The target is an acyl-CoA thioesterase from Shewanella: MKYYSRQLVLPVNLNSCQTLCCGQLLSWINEQATIFASCQMKSQCHVAKVISEINFMTPAVVGDILEFGFDSVSLGQSSVTIRCKVRNKINQAPIASIDKMVFVNINERGLPIPHGMRANAA

The starting design is a 69-residue minibinder: SAAGLRLVRLDVEIRDLADPSRVIERRSQTFRADPRGSPAAIAIAFFRQNPNIFLPGKILRLRFRVLDQ

Computed backbone of the complex, before any changes:
């Protein structure tokens, strides 16, 4: 698991209980996951078809720095399956996780098309 | 149905961090969703309607189910 990006939690990101809004956290996850999937498929035209269960474990508070980590789990002909972990940078507390996110490479008409990639070790 | 929308059920499960084997609460809510959109947008809409659902000492789990139309 490599951690690709960091986000500082600011007062504007908090709910009335003074913790990071889960919707804001998901928006950040979705943005970073989309970027990661684009790199895995070498494609800018794809859609998320599946998100498995989303687990929220430790609330974040103002001043926390979140790290967004991703792995490629598998590669289909037209798809990539990735996983996500979000952690607190300072104390390594687990913030959130998603075991499975499936992105599908599509053409201009929204139909699945092969991306031509293989699990690339070299 | 609205053009290009589908029904998605969001299942929400809240557990105690101190005893994760026990479910404190379950909720379900159905949304009309753009099939071209990310499932994340559904969860974001849910959290906008339920801003204080995730509190310290809790674990929250979300699952999505696409319903036939």
């Amino acid at each position: 698991m490599k951690y690709y990006s960091r986000q500082l939690v600011l007062p504007v990101n908090l709910n009335s209980c003074q913790t990071l809004c889960c919707g804001q956290l998901l928006s950040w996850i979705n943005e970073q996951a989309t970027i990661f999937a684009s790199c895995q498929m070498k494609s800018q035209c794809h859609v998320a078809k599946v998100i498995s269960e989303i687990n929220f474990m430790t609330p974040a508070v103002v001043g926390d720095i979140l790290e967004f980590g991703f792995d490629s789990v598998s590669l289909g002909q037209s798809s990539v399956t990735i996983r996500c972990k979000v952690r607190n940078k300072i104390n390594q507390a687990p913030i959130a996780s998603i075991d499975k996110m499936v992105f599908v490479n599509i053409n201009e008409r929204g139909l699945p098309i092969p991306h031509g990639m293989r699990a690339n070790a070299a | 149905s609205a053009a290009g929308l589908r029904l998605v059920r969001l299942d929400v499960e809240i557990r105690d961090l101190a005893d994760p084997s026990r479910v404190i609460e379950r909720r379900s809510q159905t949304f009309r969703a753009d099939p071209r959109g990310s499932p994340a947008a559904i969860a974001i809409a849910f959290f906008r309607q339920n801003p204080n659902i995730f509190l310290p000492g809790k674990i929250l789990r979300l699952r999505f189910r696409v319903l036939d139309q």

The site combines a target helix, carrying Cys22, Gly23, Leu26, Ser27 and Asn30, with a largely extended stretch from Val47 to Pro59 and a loop around Ser16. The binder lays its first helix against the target helix and pairs its third strand with the backbone at target Ile54 and Phe56. Every structure and effect described here comes from a computed assessment of the interface, not from measurement.

## F47L

Binder Phe47, in the first helix, rests against target Cys22, Leu26 and Phe56. With leucine here, the variant ranks higher and becomes the parent, the design on which the next mutation is made. Leu47 keeps all three partners and adds Gly23, which now meets binder Arg48 instead of Ile44. A smaller aliphatic side chain probably fits against the target helix more easily than a rigid ring.

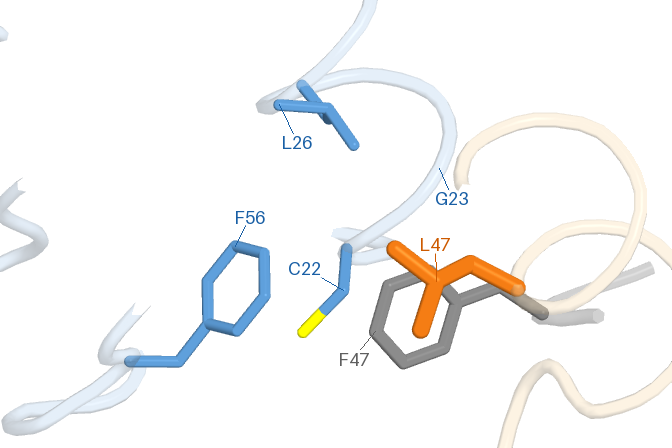
F47L with target Cys22, Gly23, Leu26 and Phe56, showing the old side chain in gray, the new one in orange and target residues in blue. Only one of the repeated predictions is pictured each time, with dashes for its possible hydrogen bonds; the text goes by what most predictions agree on, which may be fewer bonds.

## A40I

Near the start of the same helix, binder Ala40 touches only target Asn30. Isoleucine improves predicted binding greatly and is carried forward. It reaches target Leu26 as well, while binder Pro35 and Ser38 gain hydrogen bonds to target Lys49 and Ala48. The extra bulk may fill space that alanine leaves empty and help seat the preceding loop.

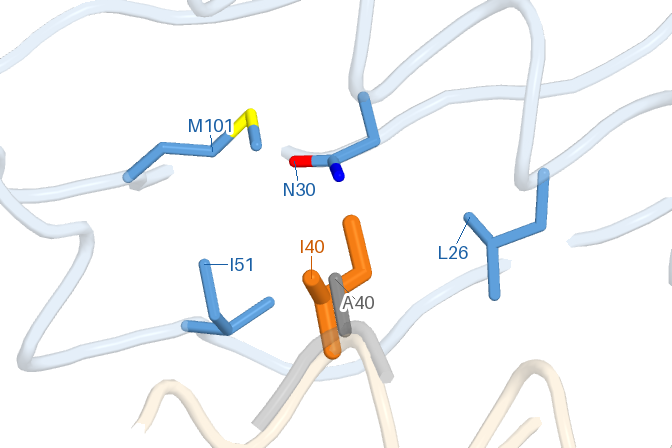
A40I among target Leu26, Asn30, Ile51 and Met101.

## G37K

Gly37 lies in that binder loop, just grazing target Val47 and Ala48. The lysine variant ranks lower and is dropped. Lys37 finds no lasting partner, and the hydrogen bonds from binder Pro35 and Ser38 disappear, as does one from binder Arg48 to target Ser27. Glycine may allow a loop shape that lysine disfavors.

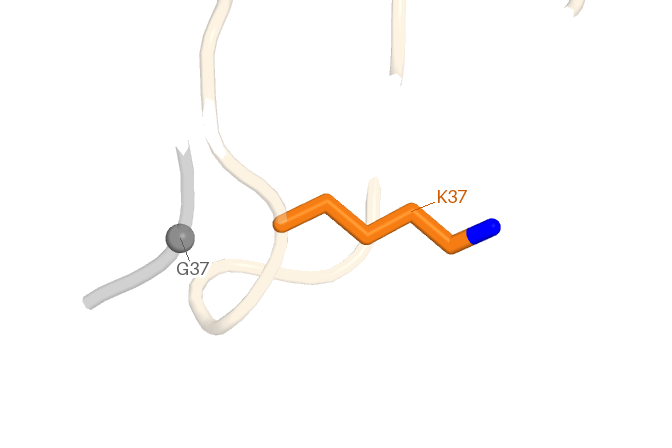
G37K, with no target residue near enough to be drawn.

## R61N

On the binder's third strand, Arg61 forms a salt bridge with target Glu53 and a hydrogen bond with Asn55. Predicted binding is essentially unchanged with asparagine, so the parent keeps arginine. Asn61 hydrogen-bonds to both partners, suggesting that the positive charge is dispensable.

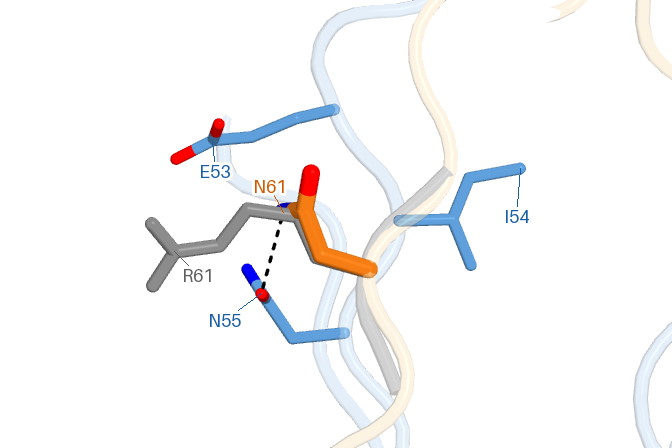
R61N beside target Glu53, Ile54 and Asn55.

## P51A

Binder Pro51, in a loop, makes a backbone hydrogen bond to target Asn15. The modelled interface deteriorates with alanine, and proline stays. The hydrogen bond survives, so the contacts do not explain the result. One possibility is that proline's ring helps hold the loop in shape.

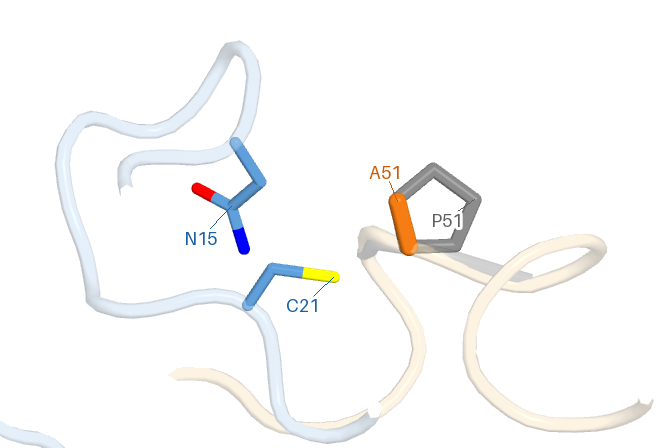
P51A near target Asn15 and Cys21.

## I40T

The parent's Ile40 sits against target Leu26 and Asn30. Threonine ranks about level and is not adopted. It touches target Asn30 and Ile51, while the hydrogen bonds from binder Pro35 and Ser38 are lost. Neither those bonds nor the Leu26 contact therefore seems essential. What threonine and isoleucine share, and alanine lacks, is a beta-branched side chain, which may be what counts.

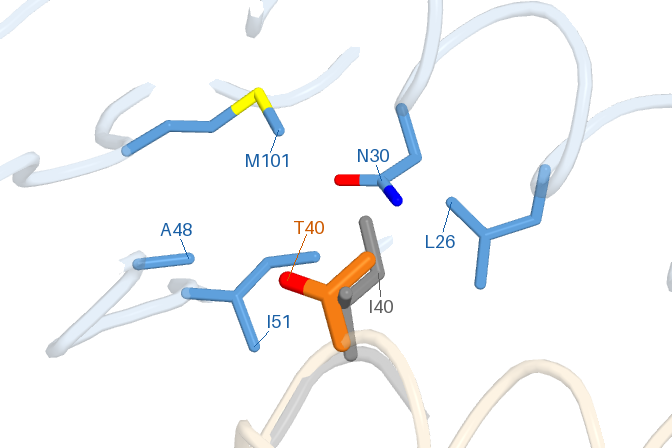
I40T with target Leu26, Asn30, Ala48, Ile51 and Met101.

## I44R

Binder Ile44, a helical turn further along, contacts target Leu26 and Ser27. Arginine sharply reduces predicted binding and is rejected. It reaches the same two residues, but binder Pro35 and Pro39 lose their contacts with target Lys49, and binder Arg48 loses its bond to Ser27. A long, charged side chain is probably costly to bury beside a leucine between two helices.

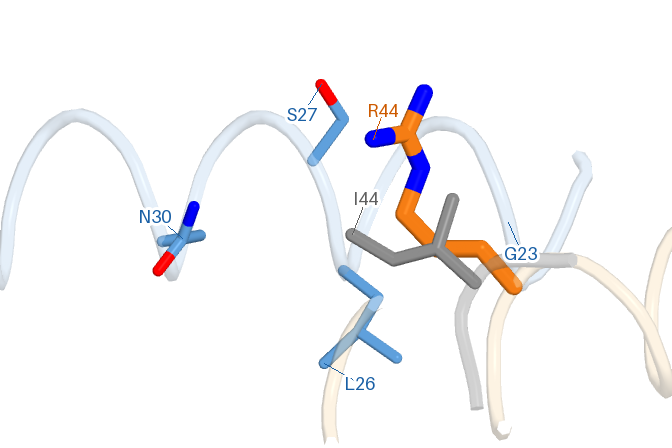
I44R facing target Gly23, Leu26, Ser27 and Asn30.

## R61I

This mutation puts a nonpolar side chain in place of binder Arg61, the partner of target Glu53 and Asn55. The ranking hardly moves, and arginine remains. Ile61 still leans on Glu53 but makes neither the salt bridge nor the hydrogen bond. Those polar interactions seem to add little, perhaps because water competes for them.

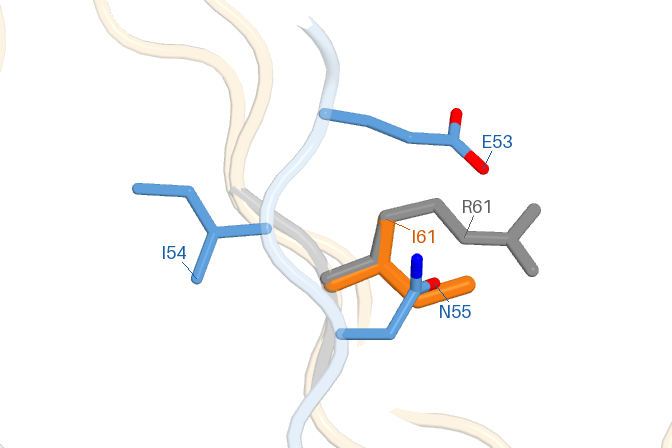
R61I alongside target Glu53, Ile54 and Asn55.

## L47Y

Binder Leu47 nestles among target Cys22, Gly23, Leu26 and Phe56. With tyrosine the variant ranks far lower, so leucine is retained. Tyr47 has the same neighbors, yet hydrogen bonds from binder Pro35, Ser38 and Arg48 are lost. The larger ring may push the helix out of position, and its hydroxyl is likely a poor match for this mostly nonpolar patch.

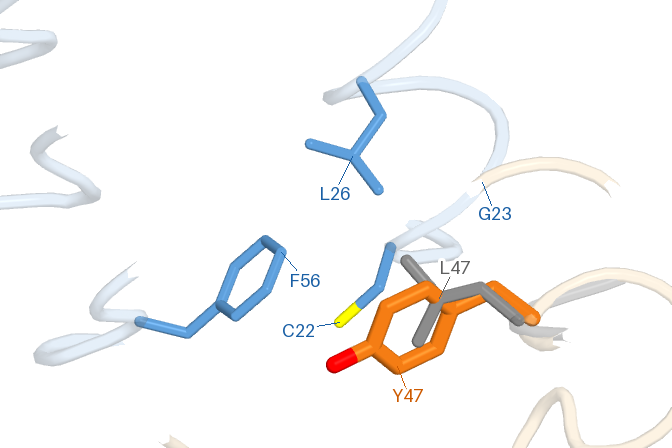
L47Y against target Cys22, Gly23, Leu26 and Phe56.

## F54L

From a binder loop, Phe54 spreads across target Cys22, Phe56, Met57, Thr58 and Pro59. Leucine leaves predicted binding about the same and is not kept. It holds on to Cys22, Phe56 and Pro59, while binder Ile59 picks up Met57. The broad aromatic contact appears to be worth less than its size suggests.

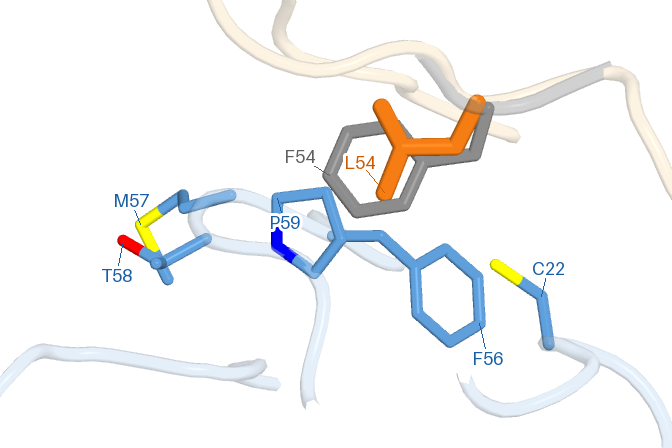
F54L with target Cys22, Phe56, Met57, Thr58 and Pro59.

## F54R

Here binder Phe54, lying on that same largely nonpolar surface, becomes arginine. The modelled interface improves, and this variant is the new parent. Arg54 only brushes target Cys17, and the binder shifts its position on the target. Binder Leu17 now meets target Asn55 and Met57, and binder Ile40 reaches Ala48, although other contacts go, including that of binder Leu47 with Phe56. The gain probably comes from the new seating more than from any contact made by arginine.

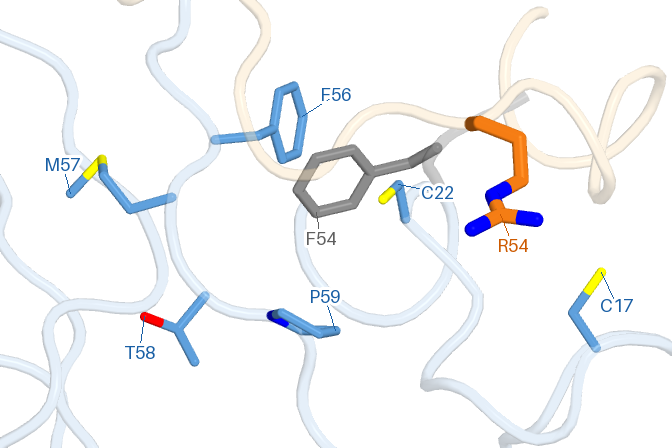
F54R with target Cys17, Cys22, Phe56, Met57, Thr58 and Pro59.

## L62I

In this parent, Leu62 on the third strand makes only glancing contact with target Ile51 and Ile54. Predicted binding is reduced with isoleucine, which is discarded. Ile62 has no stable target contact, binder Ile40 loses Ala48, and binder Phe64 loses Ile51. Moving the branch closer to the backbone may disturb how nearby binder side chains pack.

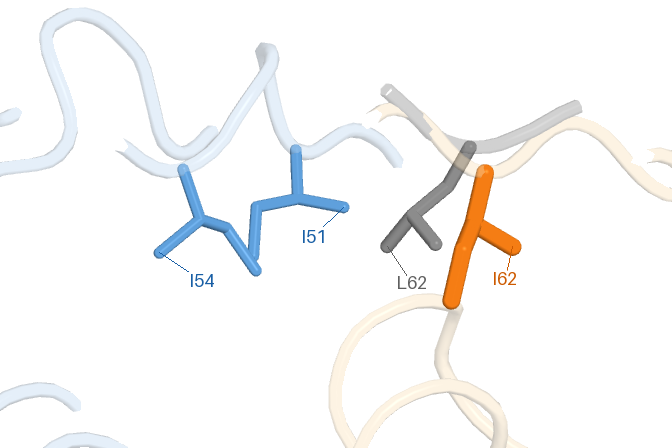
L62I near target Ile51 and Ile54.

## L47Y with Arg54 present

In the shifted parent, tyrosine replaces a Leu47 that touches target Cys22, Gly23 and Leu26. The modelled interface again deteriorates badly, and the parent stands. Tyr47 keeps Cys22 and Leu26, but both it and binder Arg48 are out of contact with Gly23. The new seating apparently accommodates the ring no better.

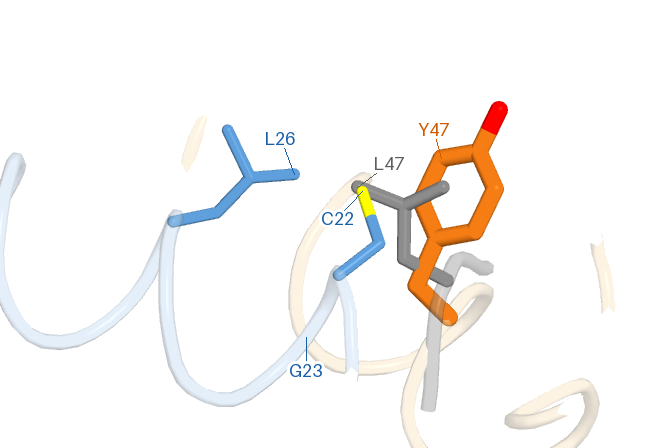
L47Y beside target Cys22, Gly23 and Leu26.

## R48D

Binder Arg48 lies over target Gly23 and hydrogen-bonds to Ser27. Reversing its charge makes no clear difference to the ranking, and arginine stays. Asp48 merely skims target Gly23 and Gln24, so the bond to Ser27 seems to contribute little.

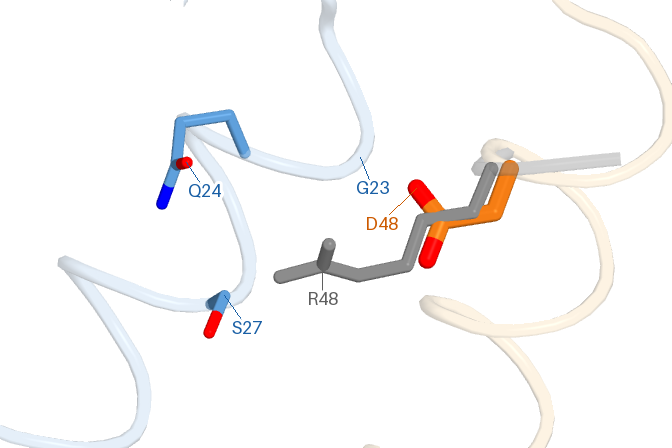
R48D with target Gly23, Gln24 and Ser27.

## L60V

Binder Leu60 pairs its backbone with that of target Ile54 and also rests against Ile54 and Phe56. The valine variant ranks alongside the parent without replacing it. Val60 gives up the packing against Ile54 but preserves the backbone hydrogen bond and the Phe56 contact. These may be enough, particularly as valine suits a strand.

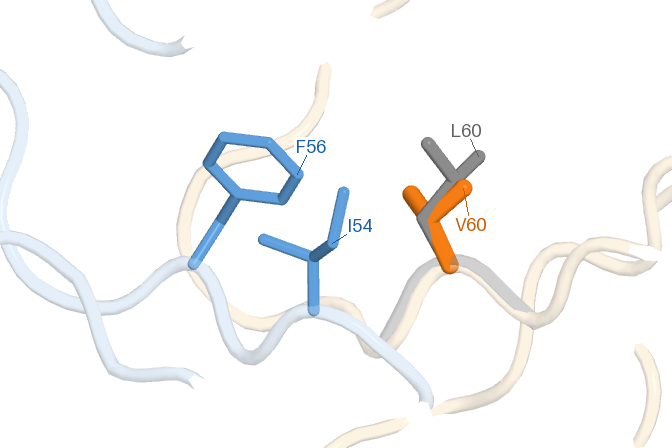
L60V next to target Ile54 and Phe56.

## L47A

This mutation trims binder Leu47, which covers target Cys22, Gly23 and Leu26, to a methyl group. Predicted binding is greatly reduced, and the variant is set aside. Ala47 reaches only Cys22, while binder Ile40 and Phe64 lose target Ala48 and Ile51, both now touched by binder Pro39. Alanine probably leaves a gap between the helices.

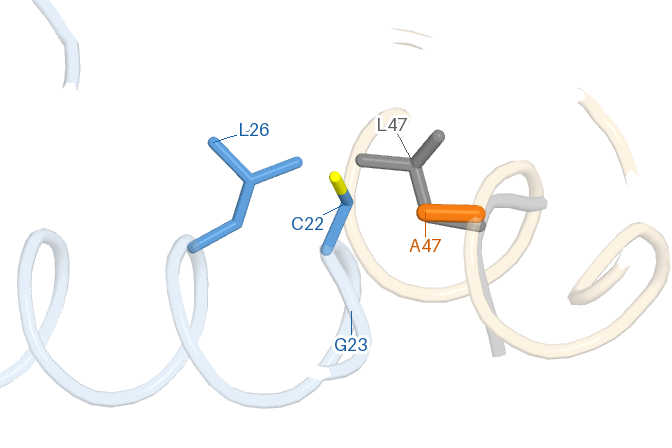
L47A facing target Cys22, Gly23 and Leu26.

## L47H

Histidine offers a polar ring in place of binder Leu47, next to target Cys22, Gly23 and Leu26. It ranks far lower, leaving the parent in place. His47 touches Cys22 and Gly23 but misses Leu26, and binder Ile40, Ile44 and Arg48 each lose a contact despite some gains near the start of the helix. Bulk alone seems insufficient without leucine's shape and nonpolar character.

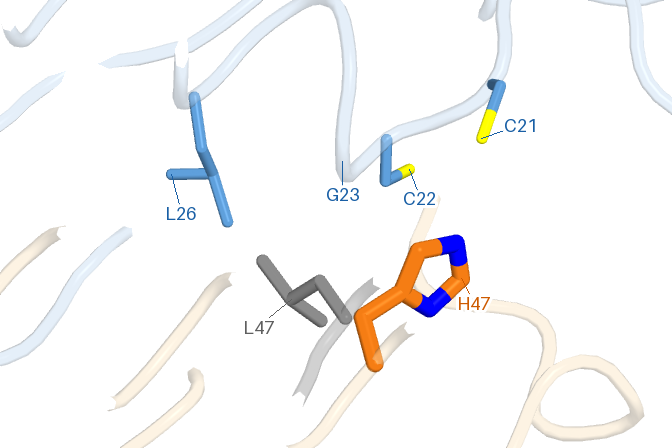
L47H among target Cys21, Cys22, Gly23 and Leu26.

## The resulting design

The best design carries F47L, A40I and F54R, ranks far higher than the start and has a confidently predicted interface: SAAGLRLVRLDVEIRDLADPSRVIERRSQTFRADPRGSPIAIAIAFLRQNPNIRLPGKILRLRFRVLDQ

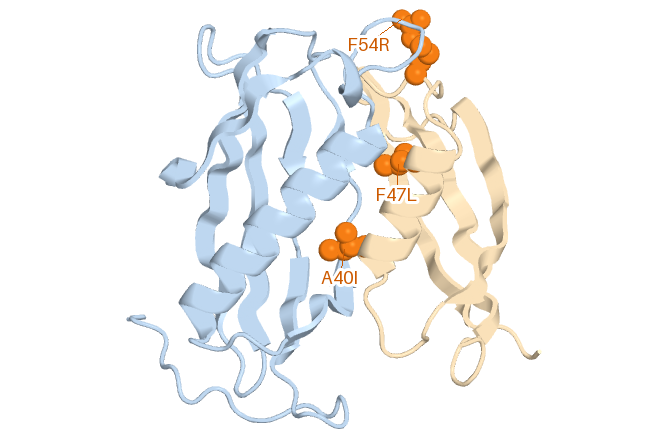
The whole final complex, with the target in pale blue, the binder in pale orange and the side chains that differ from the start as orange spheres.

The predictions favor a binder helix that presents closely fitting, uncharged side chains to the target surface around Cys22, Gly23, Leu26 and Asn30. Binder position 47 does best with leucine: phenylalanine ranks lower, and tyrosine, histidine and alanine far lower. Position 40 favors more bulk than alanine, with isoleucine and threonine about equal, and position 44 strongly prefers isoleucine to arginine.

Beside the helix, the modelled binder strand pairs with the target backbone at Ile54, Phe56 and Met57. Binder position 60 accepts leucine or valine, whereas position 62 prefers leucine to isoleucine. In the binder loops, the predictions favor keeping Gly37 and Pro51 and placing arginine at 54, probably for their effects on shape and seating. The side-chain polar contacts of binder Arg48 and Arg61 appear replaceable. The changes most worth avoiding are those that put a charge, a polar ring or a gap in the middle of the helix contact.